# Fitting a minibinder to a SET domain-containing protein

This site on a SET domain-containing protein poses a problem of mixed chemistry. Its helices place hydrophobic side chains among charged ones, while neighbouring strands present tyrosine, arginine and glutamine. A binder must cover the nonpolar surface without leaving buried polar groups unpaired.

Target sequence: MDKVYVAVSTIHGNGVFARCAIQEGQRILMIDDSRIVTDDAPLRPENGEYEHHCDYVEKGKVILMQEPERSINHSCDPNVYIRQVAGVRYVYAMRAIHAEEELTFDYCINGYGDGVWHCTCGSPQCRKTIHIDFFQLPREKQREYLPYLDTWFIREFKKKVEEIYKNTSVKP

Starting 73-residue minibinder: MREEIEAAARSRDLDVINNMIVRIVREGTDEDLDRLIYAVARGGDPFLLYVVLNLIKMVVEDKGLTYTPPDLQ

Folding the sequences together gives this model.
Amino acid sequence: MDKVYVAVSTIHGNGVFARCAIQEGQRILMIDDSRIVTDDAPLRPENGEYEHHCDYVEKGKVILMQEPERSINHSCDPNVYIRQVAGVRYVYAMRAIHAEEELTFDYCINGYGDGVWHCTCGSPQCRKTIHIDFFQLPREKQREYLPYLDTWFIREFKKKVEEIYKNTSVKP
Amino acid sequence: MREEIEAAARSRDLDVINNMIVRIVREGTDEDLDRLIYAVARGGDPFLLYVVLNLIKMVVEDKGLTYTPPDLQ
Repeated sequence: MDKVYVAVSTIHGNGVFARCAIQEGQRILMIDDSRIVTDDAPLRPENGEYEHHCDYVEKGKVILMQEPERSINHSCDPNVYIRQVAGVRYVYAMRAIHAEEELTFDYCINGYGDGVWHCTCGSPQCRKTIHIDFFQLPREKQREYLPYLDTWFIREFKKKVEEIYKNTSVKP
Repeated sequence: MREEIEAAARSRDLDVINNMIVRIVREGTDEDLDRLIYAVARGGDPFLLYVVLNLIKMVVEDKGLTYTPPDLQ
């Protein structure tokens, strides 16, 4: 929580905001993946635990997201991304972020499955209908996001990701 | 660290390689990063090399450091 705070968002519900200026590439916060949703540890609606609080990661593992990361909203023009380092997921800045700016990520980065929702992020780039599947993004977005894919996602979907790389001839 | 760098490259495992990058940036030198890049490049997989270069860039930027990769071609 050192670099961020939770407050009411103009996008949806609560959001996560920068306390100070954050430089491109800077690590912002650690993601708490300790609550894994399984048949033996299911979501508890009586405790306010719902499927829309969950993140889907490597090999179909389902994580019940914690605060503050639970409150990071989607944008079709995001300013953060997620990267795993030594088994721990962190949030990083895609670009410079001003103090008081809301942190957003594109839920389609590292996304797979069949989730769909109507997007109201307010961005001029808003895709309106969001399929949580990286490979359903417009090709130009797939190319733009290629450097931000997490290592587990690249490993799990290696052939598909490699095909995007070959067709874009992207060089880091 | 040379042997460990070569082993990480041969593994072709992105998590192993990423952990090696983090360690090099923390404890090693720019020459160690060069060595990792050359070792990955010798494997002949341009996609793996592309991913590794992106991982290095992001780890280096997180630490506020400057690093210029070798010119491979």

All structures and outcomes here are computed predictions, untested by experiment. Each trial modifies the best design so far, called the parent, and every changed residue belongs to the binder.

## Trial 1: D62S

D62, in binder helix 4, rests against target R27 and Y92. Grafting D62S onto the parent improves its predicted grip, and the change is kept. Serine retains only the Y92 contact, while binder D15 gains a hydrogen bond to target Q84. A smaller, neutral side chain may fit more comfortably here.

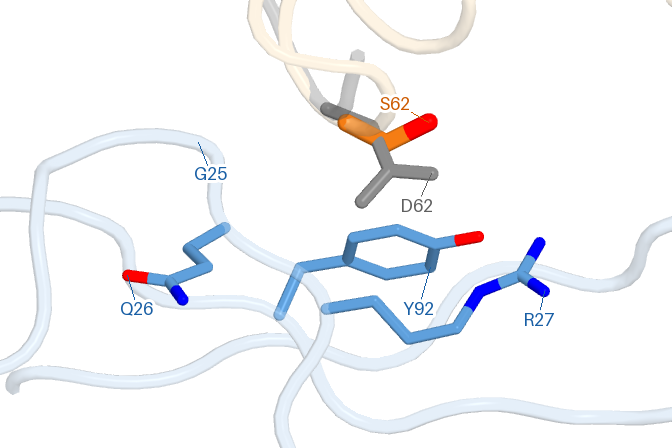
D62S near target R27 and Y92, with the old side chain gray, the new one orange and target residues blue. These views use one predicted model apiece and draw its polar contacts as dashes; the discussion ignores those that don't recur across predictions.

## Trial 2: M58N

M58, also in helix 4, lies against target Y81 and R83. Carrying M58N, the binder is predicted to bind better and becomes the parent. Asparagine hydrogen-bonds to Y81 and touches target Y92, although binder D15 loses its bond to Q84. Giving the tyrosine a polar partner plausibly helps in this design.

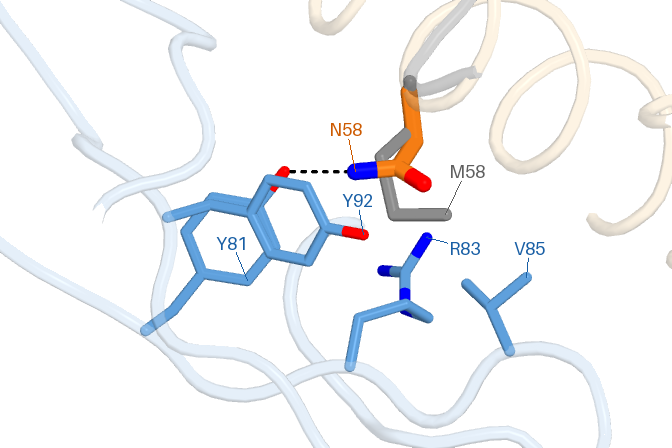
M58N beside target Y81, R83 and Y92.

## Trial 3: P46F

P46, early in helix 4, grazes target Y165. With P46F in place, predicted binding is far weaker, and no reliable binding arrangement emerges. The large ring may be hard to accommodate, or may disturb the start of the helix.

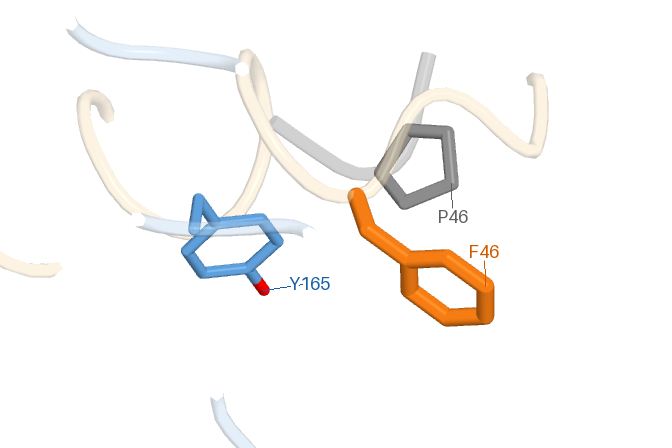
P46F beside target Y165.

## Trial 4: F47Q and Y50L

In helix 4, F47 nestles among target I154, V161, E162 and Y165, while Y50 meets target L146 and Y165. The prediction marks this variant as probably a much worse binder. Its placement is uncertain. Losing aromatic cover over a largely nonpolar patch is a likely cause, though neither change is isolated.

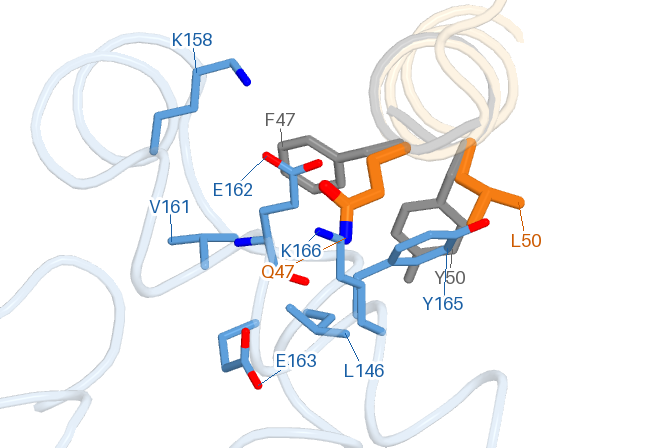
F47Q and Y50L laid onto the parent's pose, near target L146, V161 and Y165.

## Trial 5: P46L

Binder P46 has only a glancing contact with target Y165. Grafting on P46L greatly loosens the modelled grip. Leucine makes equally little contact. Binder N19 gains a hydrogen bond to the target A86 backbone, and binder N58 loses its bond to target Y81. These distant shifts suggest altered seating but do not explain so large a loss.

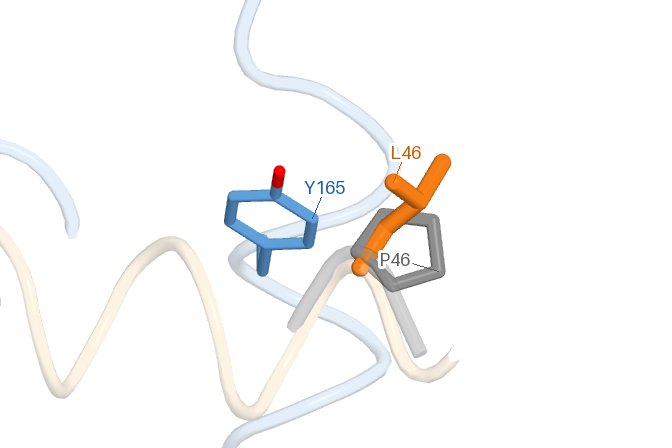
P46L next to target Y165.

## Trial 6: F47P and Y50L

Binder F47 and Y50 cover the target's helical patch, both touching Y165. Carrying F47P and Y50L, the binder is expected to bind far worse. It docks differently, with P47 against target R143 and Y165, and L50 against target P147. The two rings together probably anchor the parent's orientation.

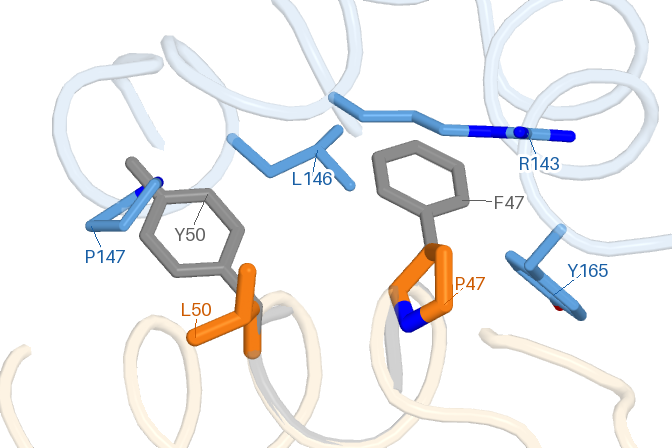
F47P and Y50L near target R143, P147 and Y165, with the parent laid onto the variant's pose.

## Trial 7: P46N and V51Y

P46 brushes target Y165, and V51, further along helix 4, contacts target I154. With both changes in place, computed binding is much weaker. No dependable pose is found. Tyrosine may crowd a space suited to valine, but the pairing leaves the cause open.

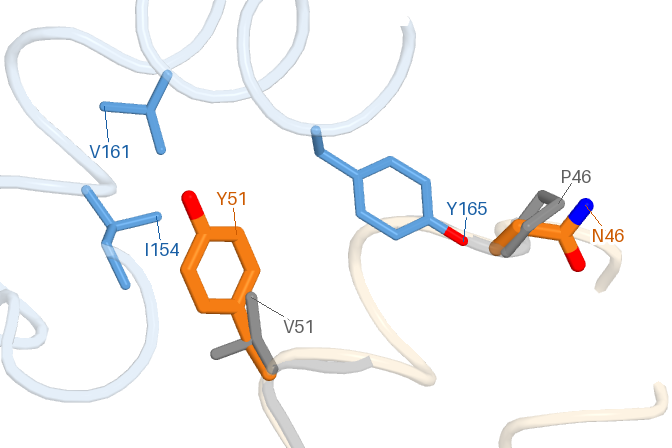
P46N and V51Y laid onto the parent's pose, near target I154, V161 and Y165.

## Trial 8: P46F and N58D

Binder P46 skims target Y165, while binder N58 hydrogen-bonds to target Y81 and touches Y92. This pair probably makes a far worse binder, according to the prediction. The complex is poorly defined. Because P46F alone causes a large loss, little can be inferred about aspartate.

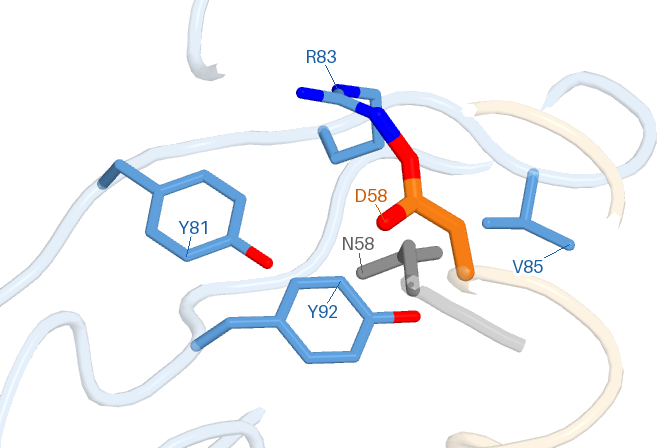
N58D among target Y81, R83 and Y92.

## Trial 9: N58H

The amide of binder N58 pairs with target Y81, beside Y92. Grafting on N58H leaves the predicted grip essentially unchanged, so asparagine stays. Histidine preserves the hydrogen bond and leans on target Y81, R83 and Y92, while binder L55 loses contact with R83. Its polar ring apparently substitutes for the amide.

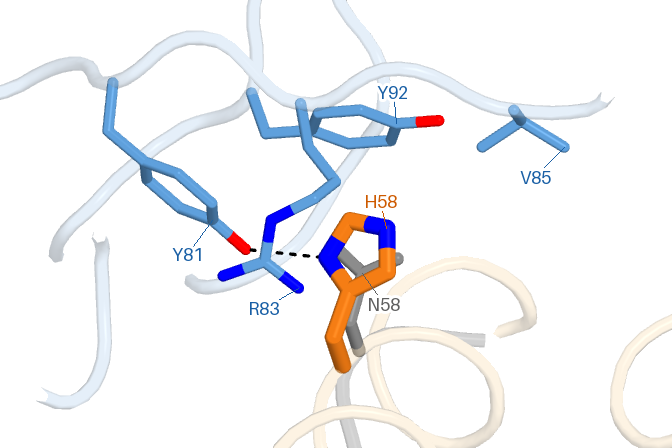
N58H beside target Y81, R83 and Y92.

## Trial 10: P46I

Binder P46 only just reaches target Y165. Carrying P46I, the binder is predicted to bind far worse and cannot be placed reliably. Isoleucine follows phenylalanine and leucine, suggesting that hydrophobic bulk does not suit this position.

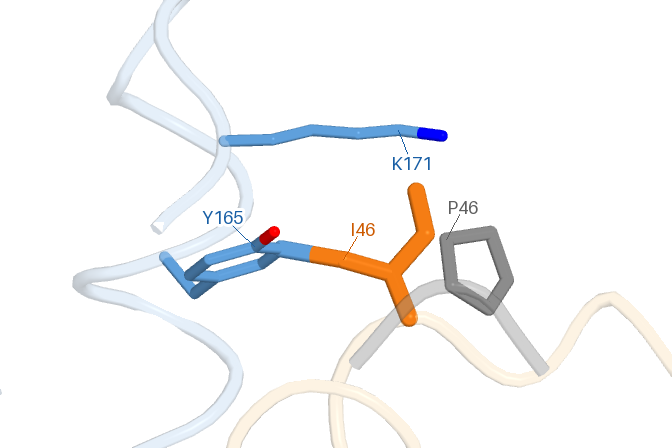
P46I near target Y165 and K171.

## Trial 11: F47V

Binder F47 spans target I154, V161, E162 and Y165. With F47V in place, modelled binding is far weaker. No convincing arrangement emerges. This single change isolates the importance of F47: valine is also hydrophobic, but probably too short to cover the same surface.

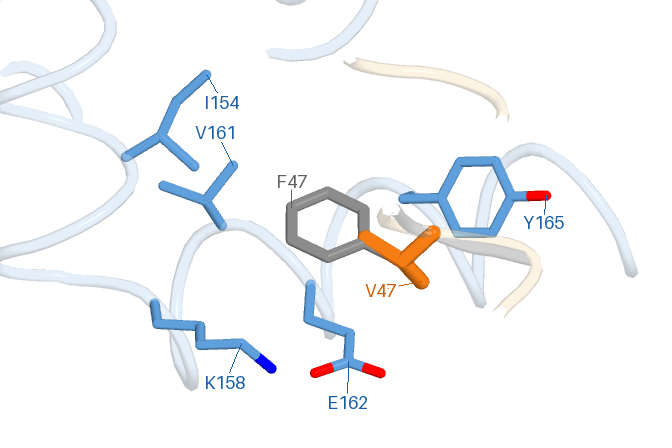
F47V laid onto the parent's pose, among target I154, V161, E162 and Y165.

## Trial 12: N58I

Binder N58 offers target Y81 a hydrogen bond and adjoins Y92. The computed verdict on N58I is probably a much worse binder, with no trustworthy pose. Isoleucine's side chain cannot hydrogen-bond, but the starting methionine docks without that bond, so branching near the backbone may also matter.

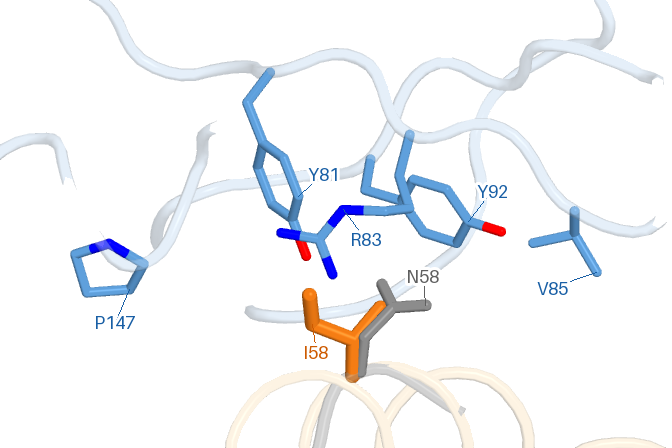
N58I laid onto the parent's pose, near target Y81, Y92 and P147.

## Trial 13: N18Q and E61K

N18, in binder helix 2, hydrogen-bonds to the target Q84 backbone. E61, in helix 4, sits near target E24, another negative charge. Grafting on both changes improves the predicted grip, and both are carried forward.

Q18 keeps the backbone bond and adds one to target R83, while K61 forms a salt bridge with E24. Binder L55 loses its R83 contact, and binder N58 now bonds to the backbone of target P147 instead of Y81. Glutamine's longer reach and the switch from repulsion to attraction may both help, but their contributions cannot be separated.

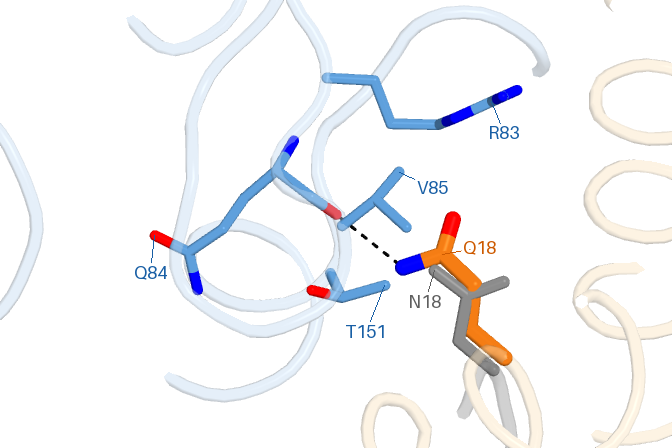
N18Q near target R83, Q84 and V85.

## Trial 14: K61R

Binder K61 lies against target E24 and pairs with its charge. Carrying K61R, the binder is expected to bind like the parent, so lysine stays. Arginine keeps the salt bridge and touches target G25. Contacts elsewhere shift both ways: binder L55 regains target R83, for example, while binder D15 loses a hydrogen bond to target T151. Either positive side chain seems adequate.

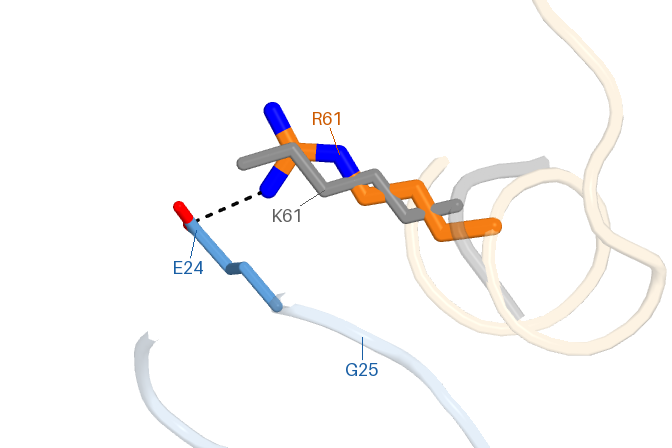
K61R beside target E24 and G25.

## Trial 15: L14T and Y50V

L14, in helix 2, contacts target T151 and I154, while binder Y50 covers target L146 and Y165. With L14T and Y50V in place, predicted binding is much weaker. The binder's position is unresolved. Both side chains shrink, probably sacrificing nonpolar packing, though either could dominate the loss.

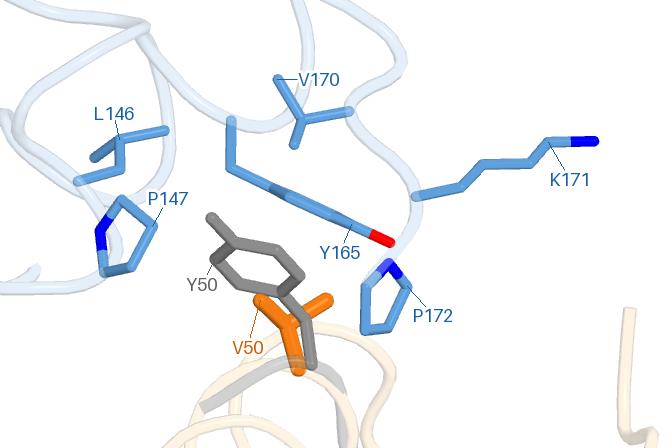
Y50V laid onto the parent's pose, near target L146, P147 and Y165.

## Trial 16: N58M

In this parent, N58 hydrogen-bonds to the target P147 backbone. Restoring methionine is probably neutral for predicted binding, and asparagine is retained. Methionine settles against target Y81, P147 and Y148, perhaps offsetting the lost bond. Asparagine's advantage in trial 2 thus appears to depend on its surroundings.

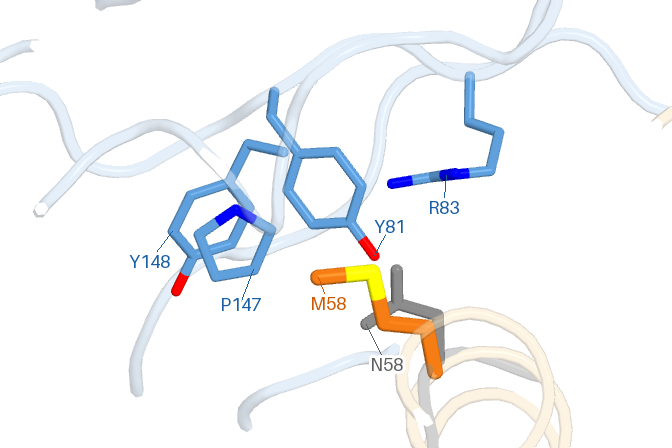
N58M among target Y81, P147 and Y148.

## Trial 17: S62Q

Binder S62 touches target Y92. Grafting on S62Q loosens the predicted grip, so serine stays. Glutamine still touches Y92, and the contacts do not explain the loss. Together with trial 1, this suggests a preference for a small side chain.

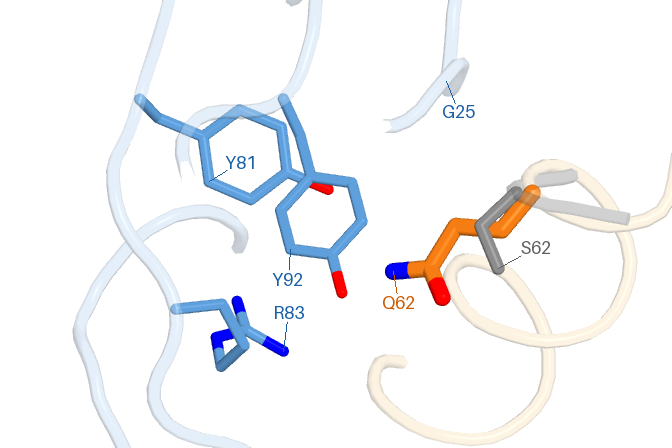
S62Q near target G25, Y81 and Y92.

## Trial 18: P46N and N58E

Binder P46 now rests on target Y165, and binder N58 bonds to the target P147 backbone. Carrying both changes, the binder is predicted to bind like the parent, which is retained. The N46 backbone hydrogen-bonds to Y165, while E58 hydrogen-bonds to target Y81 and forms a salt bridge with R83. Proline is therefore replaceable in this setting, although a gain at one position could mask a cost at the other.

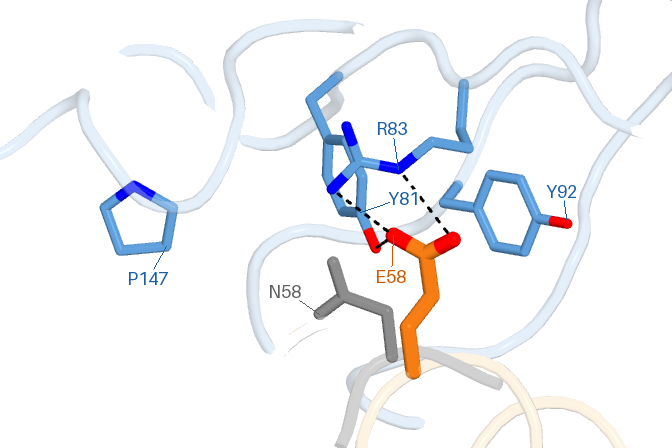
N58E beside target Y81, R83 and P147.

## What this target wants from a binder

The best design carries N18Q, M58N, E61K and D62S. It is predicted to bind far better than the start, with a confidently modelled interface.

Final sequence: MREEIEAAARSRDLDVIQNMIVRIVREGTDEDLDRLIYAVARGGDPFLLYVVLNLIKNVVKSKGLTYTPPDLQ

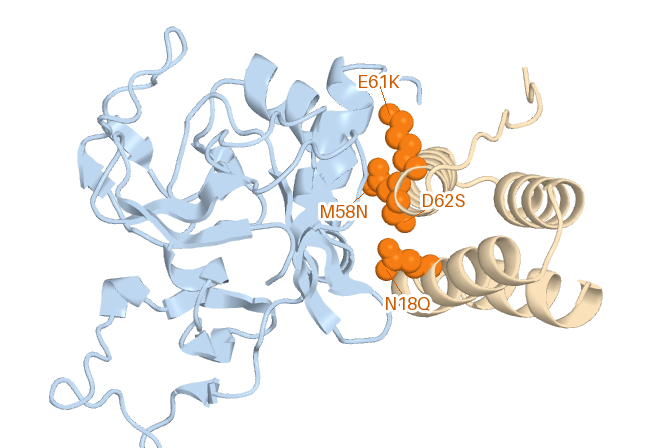
The final complex, with the target pale blue, the binder pale orange and side chains that differ from the start as orange spheres.

The predictions favor a hydrophobic centre, with binder aromatics F47 and Y50 around target Y165, and binder L14, V51 and L55 covering target T151 and I154. Around it, they favor complementary polar groups: binder D15 opposite target R155, and the combination of Q18, reaching target R83 and Q84, with a positive residue at 61 facing target E24.

Binder position 62 does best with small, neutral serine. Position 58 accepts asparagine or histidine, and in some settings methionine or glutamate, while proline is the best-supported choice at 46. The predictions argue against hydrophobic bulk at 46, isoleucine at 58 and trimming the aromatic centre, particularly F47.